# Mutating a nanobody against an Actinomycetes nitroreductase

The site on this Actinomycetes nitroreductase is chemically mixed. Its strands, loops and helix end place charged side chains beside small nonpolar ones and glycines, which have no side chain to grip. A binder has to cover this patchwork without crowding it or leaving polar groups buried and unpaired.

Target sequence: MTKLRNSWLWLLKNTLNRLTAKLARSGHGPFCLVRHVGRKSGRVYETPIIVAAAPGGFVAELTYGENVNWYRNIVAAGGCELVVGGATHTVTGIDRYPADAGRRAFGFPAVLVLRLLRRNEFRLLRTSD

Starting nanobody (VHH): QVQLVESGGGLVQAGGSLRLSCAASGSLKNVLLMGWYRQAPGKQRELVAAIRLNGNIDYADSVKGRFTLSRDNAKNTVYLQMNSLKPEDTAVYYCNVIRGGEYWGQGTQVTVSS

The two are predicted to dock like this:
């Protein structure tokens, strides 16, 4: 039972991630696409995330912390590309962002959900625009 | 679209040197990654050397100390200087650039005879 459920959840996650990436690439839906380079492989990967506009770039919330591959890759490379609304931005800096300001950057009603779920880990992805 | 044209491959004796060039049709500023991969017959394509967005250069362990990656932004060209070549360096070498997409050259053959 557990093996079948885990396999089914894995298939759903991978299918949803591929669909979400396709929508983000086209500029549809709430997701942007982080294009990041593997730390050892040098291969490009694309990961859908949700960001909010902010002065100097975009704010991201680290739902799964700093140890996820996309975040580790962009830190190691010193940046990434973000596809937001179909437009590609080059990120050249990654800064810690205050939690209260980070939650507010996502606007109403997301700010309330982020507060209720006690989301505190935000980063500013500074663009070179 | 970025087009990449490799040159400088060929046949060389073990211990010899070659310099590979990769000319890009557009600017190489702010690229996410640029560098060289290689693929020997029957093997998977592997990273040889790459310059990352922050300017750090990574080399495969097998080529450290022998290969040097550099770039000339004015000429939009990436170079791979290959010294102390060994027969196991024999492969097709591919230039790779990641900027708004992933771009590859057609490859240049490097053959190192014993």
């Amino acid at each position: 039972m557990t093996k079948l459920r885990n396999s089914w959840l894995w298939l759903l996650k991978n299918t949803l991630n591929r669909l979400t990436a396709k929508l983000a690439r086209s500029g549809h839906g709430p997701f942007c696409l982080v294009r990041h380079v593997g730390r050892k492989s040098g291969r490009v990967y694309e990961t859908p995330i949700i960001v909010a506009a902010a002065p100097g770039g975009f704010v991201a919330e680290l739902t799964y912390g700093e140890n996820v591959n996309w975040y580790r890759n962009i830190v190691a490379a010193g940046g990434c590309e973000l596809v937001v609304g179909g437009a590609t931005h080059t990120v050249t800096g990654i800064d810690r962002y205050p939690a209260d300001a980070g939650r507010r950057a996502f606007g109403f009603p997301a700010v309330l959900v982020l507060r209720l779920l006690r989301r505190n880990e935000f980063r500013l992805l500074r663009t070179s625009d | 679209q970025v087009q990449l044209v490799e040159s400088g491959g060929g046949l060389v004796q073990a211990g010899g040197s070659l310099r590979l060039s990769c000319a890009a049709s557009g600017s190489l500023k702010n690229v996410l990654l640029m560098g060289w991969y290689r693929q020997a017959p029957g093997k998977q394509r592997e990273l040889v050397a790459a310059i990352r967005l922050n300017g750090n250069i990574d080399y495969a362990d097998s080529v450290k100390g022998r290969f040097t990656l550099s770039r000339d932004n004015a000429k939009n060209t990436v170079y791979l200087q290959m010294n102390s070549l060994k027969p196991e360096d024999t492969a097709v070498y591919y230039c790779n650039v990641i900027r708004g997409g992933e771009y590859w050259g057609q490859g240049t053959q490097v053959t190192v005879s014993s």

All structures and binding effects here come from computational prediction, and none from a laboratory test. Numbering runs sequentially along each chain, without an antibody numbering scheme.

At the start, the binder's CDR1 residues L32 and L33 flank target V37, and framework Y37 hydrogen-bonds to the backbone of target G42. In CDR2, R52 and N54 bond to the target backbone while L53 rests on target G79. In CDR3, I98 meets target V44 and the G100 backbone bonds to target E81. Every mutation is in the binder, and each design is built on and compared with the baseline, the best design up to that point.

## Design 1: N30D/L32I

Given N30D/L32I, the variant is expected to fall short of the baseline in binding. N30 only grazes target T90 and S128, whereas D30 settles against T90. I32 keeps target V37 and C80 but trades R35 for E81. Binder R52 and L53 also pick up target A77 and T92, so added contact does not guarantee a gain. The new negative charge or the branching of isoleucine near the backbone could be the cost.

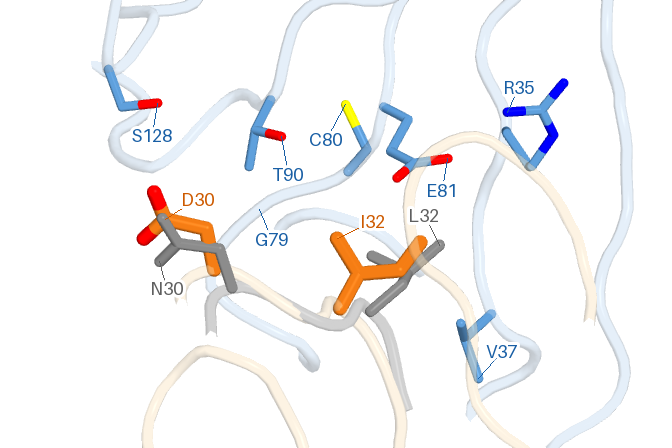
N30D/L32I near target R35, V37, C80, E81 and T90, with old side chains gray, new ones orange and target residues blue. In every panel, a dashed line is a polar contact in that particular model; only those that persist from model to model count as bonds in the text.

## Design 2: R99Y/G100S

Next to the baseline, R99Y/G100S is predicted to bind worse. Before mutation, R99 brushes target E81 and the G100 backbone bonds to it. The variant has no reliable pose, so its contacts are unknown. Serine may restrict a backbone shape that glycine allows, and tyrosine removes a positive charge near the glutamate.

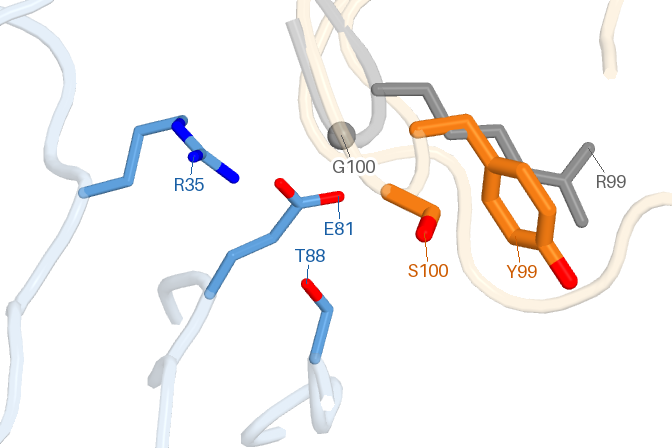
R99Y/G100S beside target R35, E81 and T88.

## Design 3: L53I/R99T

With L53I/R99T, the modelled association seems to deteriorate. No dependable placement emerges. Isoleucine branches closer to the backbone than leucine and may lie less comfortably on target G79, while threonine gives up the charge near target E81. Either could be responsible.

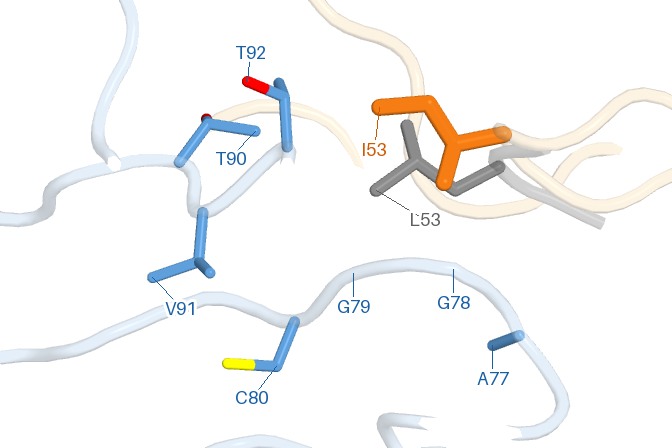
L53I near target A77, G78, G79 and T92.

## Design 4: R52T/L53T

Upon R52T/L53T, the complex is predicted to form far less readily. The baseline's R52 hydrogen-bonds to the backbone of target G38 and R39, and threonine is probably too short to replace it. T53 also offers less nonpolar surface to target G79. The variant's pose is too uncertain to check either idea.

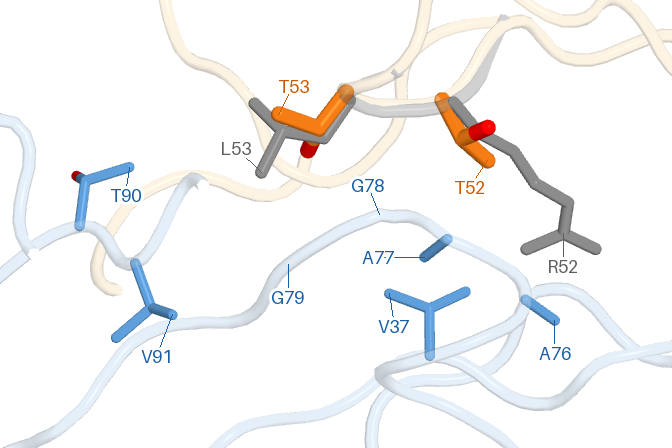
R52T/L53T laid onto the baseline pose, near target V37, A77 and G79.

## Design 5: L32F/R52G

Think of L32F/R52G as a large downgrade to predicted binding. No trustworthy pose is found. Glycine removes the whole arginine side chain that reaches toward target G38 and R39. Phenylalanine may also be too bulky for the space leucine fills among target R35, V37 and C80.

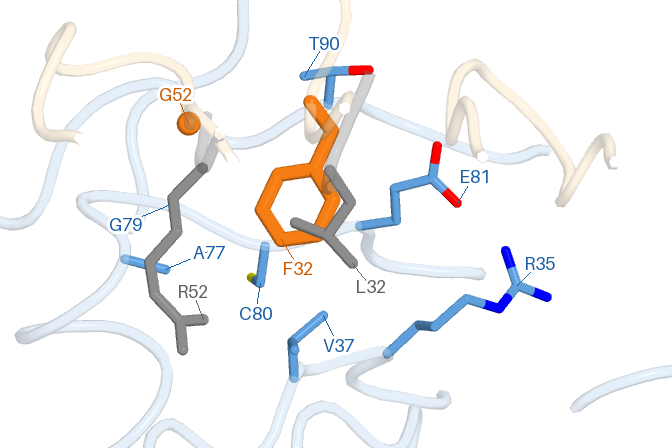
L32F/R52G near target R35, V37, A77 and C80.

## Design 6: L53K

Given L53K, the variant is expected to bind far more weakly than the baseline. This lone mutation isolates position 53, although it leaves the pose unresolved. Leucine lies against target G79, and a lysine there would plausibly lose water around its charge without finding a compensating partner.

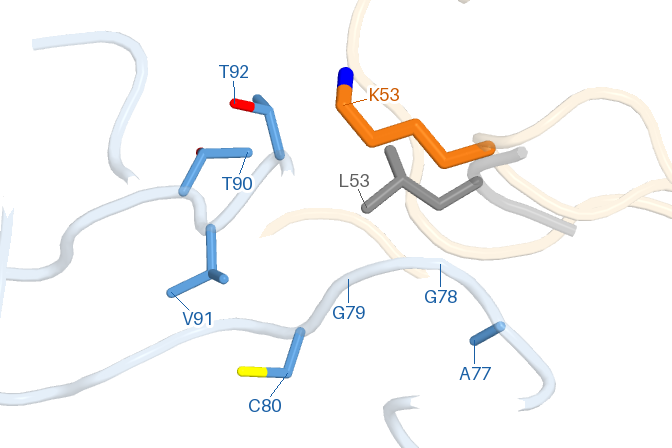
L53K near target G79, C80, T90 and T92.

## Design 7: N54L/G101D

Compared with the baseline, N54L/G101D binds much worse in the prediction. N54 bonds to the backbone of target A76, pairs backbone to backbone with A77, and nestles against A77 and G78. Leucine is similar in size but its side chain cannot hydrogen-bond. D101 meanwhile adds a negative charge where glycine skims target R35 and E81. With no settled pose, the effects cannot be separated.

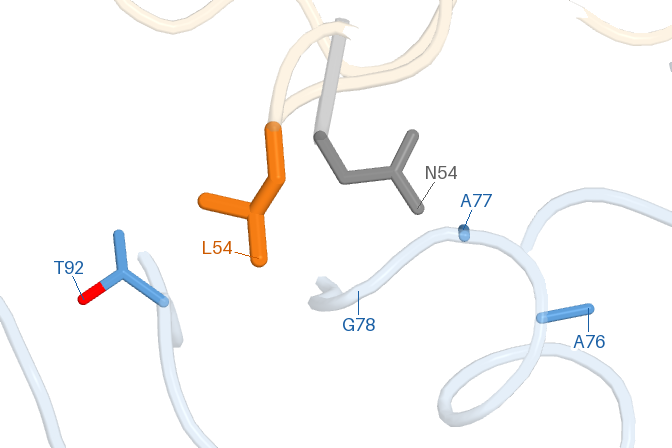
N54L beside target A76, A77 and G78.

## Design 8: R52T/L53S

With R52T/L53S, the computed association seems to deteriorate sharply. The binder again lacks a convincing placement. As in design 4, short hydroxyl side chains probably supply neither arginine's reach to target G38 and R39 nor leucine's cover over target G79.

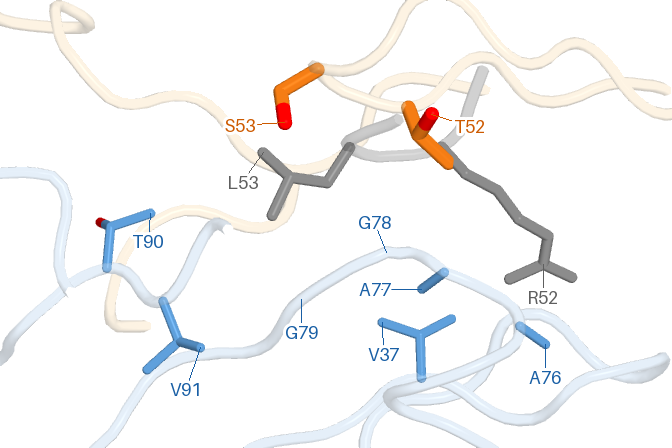
R52T/L53S superimposed on the baseline pose, near target V37, A77 and G79.

## Design 9: L32R/L33F

Upon L32R/L33F, the modelled complex forms much less readily. Both original leucines touch target V37, with L33 also lying on target G42. The variant's contacts cannot be read reliably, but R32 would bring a positive charge close to target R35, and a rigid ring at 33 might crowd the glycine.

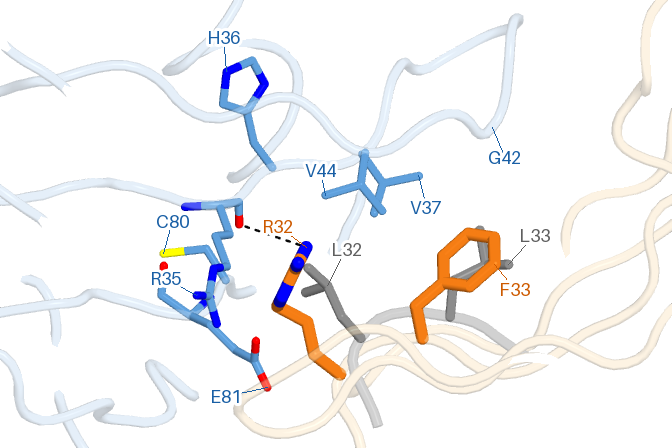
L32R/L33F near target R35, V37, G42 and C80.

## Design 10: L53M/I98V

Think of L53M/I98V as roughly neutral for predicted binding. M53 keeps target G79 and extends to T92, V98 still meets target V44, and binder R52 gains target A77. Both replacements are nonpolar and seem able to do their predecessors' jobs. Neither is carried forward.

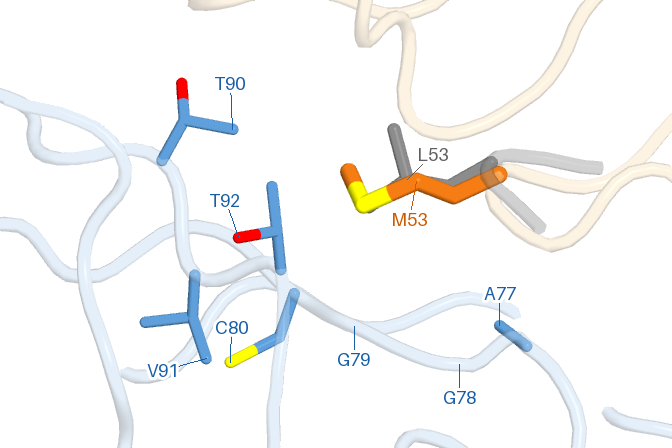
L53M near target G79, T90 and T92.

## Design 11: N54Y/E102V

Given N54Y/E102V, binding is expected to fall well short of the baseline. The pose is uncertain. Tyrosine can hydrogen-bond, but its hydroxyl sits much farther out than asparagine's amide and probably cannot serve target A76. E102 makes only glancing contact with target V44, which points suspicion at position 54 without isolating it.

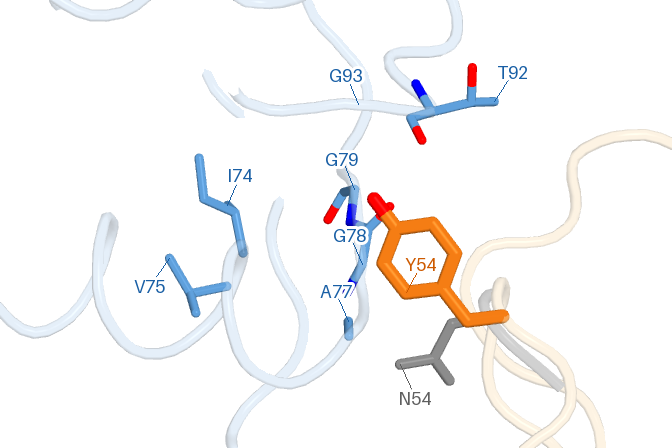
N54Y laid onto the baseline pose, near target V75, A77, G78 and T92.

## Design 12: L33Q

Next to the baseline, L33Q is predicted to bind better. Glutamine preserves leucine's contacts with target V37 and G42 and adds a hydrogen bond to the G42 backbone. The likely advantage is a slim chain that still covers the surface while its amide pairs with an exposed peptide group.

Elsewhere, binder L47 gains target S41, R52 gains A77 and L53 gains T92. The latter two also appear in design 1, so they are weak explanations on their own. L33Q becomes the baseline.

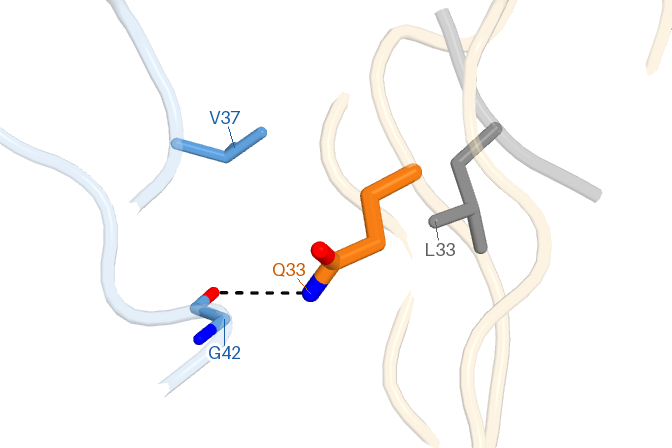
L33Q beside target V37 and G42.

## Design 13: L53F/I98L

With L53F/I98L, the predicted association seems to weaken greatly. No credible pose remains. Both mutations are nonpolar, which suggests that shape matters too: a ring may not fit where L53 meets target G79 and T92, and leucine may approach target V44 differently from isoleucine.

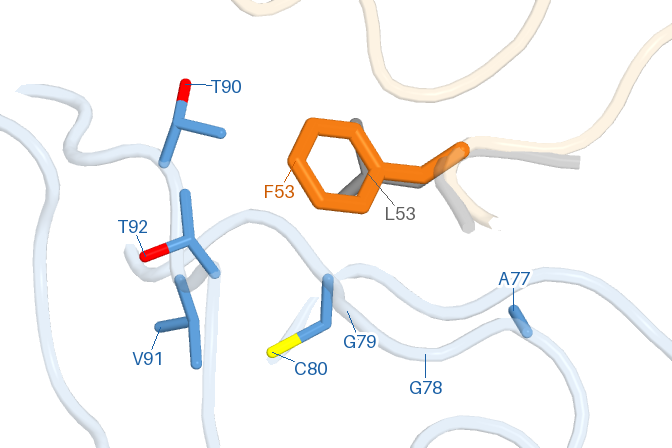
L53F near target G79, C80 and T92.

## Design 14: G101H/E102T

Upon G101H/E102T, the complex is computed to form about as readily as before. H101 grazes target R35 and no longer E81. E102, which lies against target V44 in this baseline, gives way to a threonine that only skims it. Binder L32 gains target E81 and the G100 backbone bonds to target R35, but Q33 loses target V37. These shifts may cancel out, and the baseline stays L33Q.

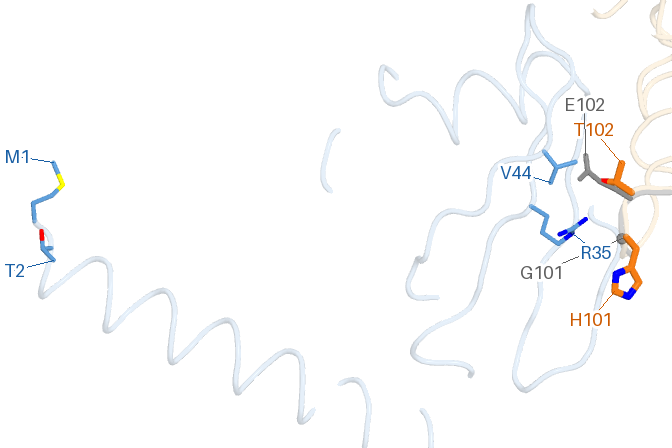
G101H/E102T near target M1, T2, R35 and V44.

## Design 15: D58N/R99K

Think of D58N/R99K as an upgrade to predicted binding. D58 hardly reaches target R39, whereas N58 hydrogen-bonds to the backbone of R39 and K40. Aspartate might seem the natural partner for this basic loop, but asparagine can donate hydrogen bonds as well as accept them, which may suit the backbone better.

K99 keeps a positive charge and a light touch on target E81, and binder L32 gains E81. The contacts point to N58, though it is not tested alone. Both mutations join L33Q in the baseline.

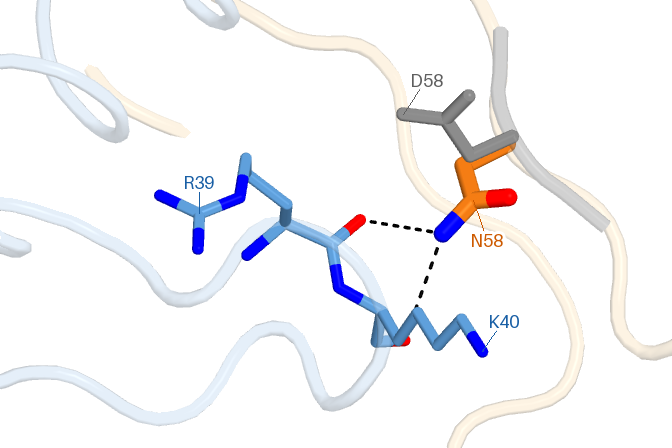
D58N beside target R39 and K40.

## Design 16: N30L/I98V

Given N30L/I98V, the variant is expected to surpass the baseline in binding. L30, like N30, sits at the fringe of target T90, T92 and S128, and V98 meets target V44 as I98 does. The contacts do not explain the gain. I98V also appears in the neutral design 10, but with a different partner and background, so neither mutation can take the credit. Both are kept.

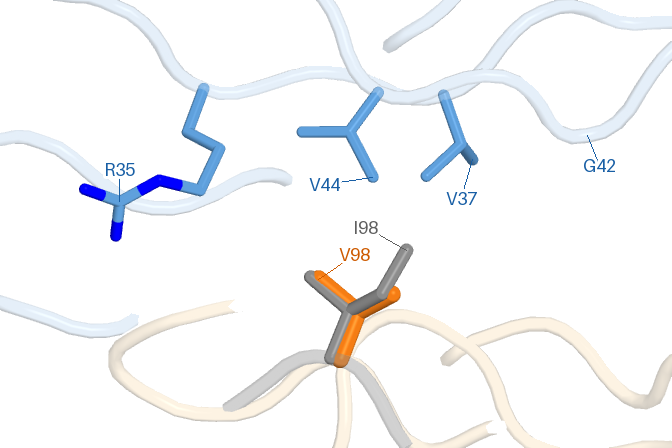
I98V near target V37, G42 and V44.

## The final design

The best design overall is N30L/L33Q/D58N/I98V/R99K. It has a confidently modelled interface and is predicted to bind far better than the starting nanobody.

Final sequence: QVQLVESGGGLVQAGGSLRLSCAASGSLKLVLQMGWYRQAPGKQRELVAAIRLNGNINYADSVKGRFTLSRDNAKNTVYLQMNSLKPEDTAVYYCNVVKGGEYWGQGTQVTVSS

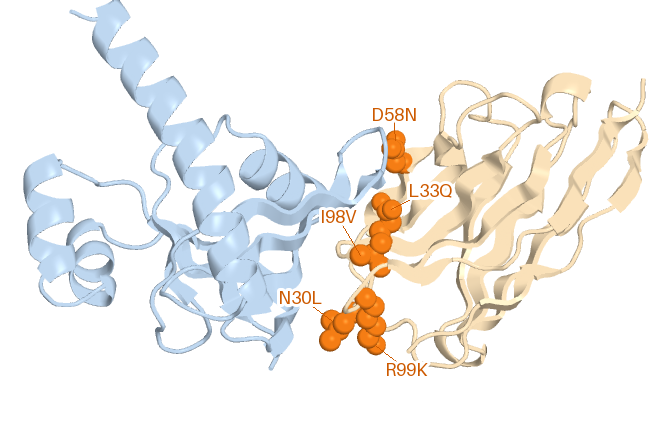
The whole final complex, with the target pale blue, the binder pale orange and side chains that differ from the start as orange spheres.

## What this target wants from a binder

The predictions favor hydrogen bonds to the target's backbone, especially from G38 to G42. Binder R52 serves G38 and R39, N58 serves R39 and K40, framework Y37 serves S41 and G42, and Q33 serves G42. Binder N54 ties down target A76 and A77, and the G100 backbone bonds to target E81. Neutral amides suit binder positions 33, 54 and 58, and a long hydrogen-bond donor suits 52.

Around these, the predictions favor moderately sized aliphatic side chains: L32 on target H36, V37 and C80, leucine or perhaps methionine at 53 over target G79 and T92, and valine or isoleucine at 98 on target V44. Binder positions 101 and 102 allow some variation.

The clearest thing to avoid is lysine at binder position 53. Predicted binding also drops in every design that shortens R52, replaces N54 or G100, removes the positive charge at 99, or puts an aromatic ring at 32, 33 or 53, although each of those changes is seen only alongside another mutation.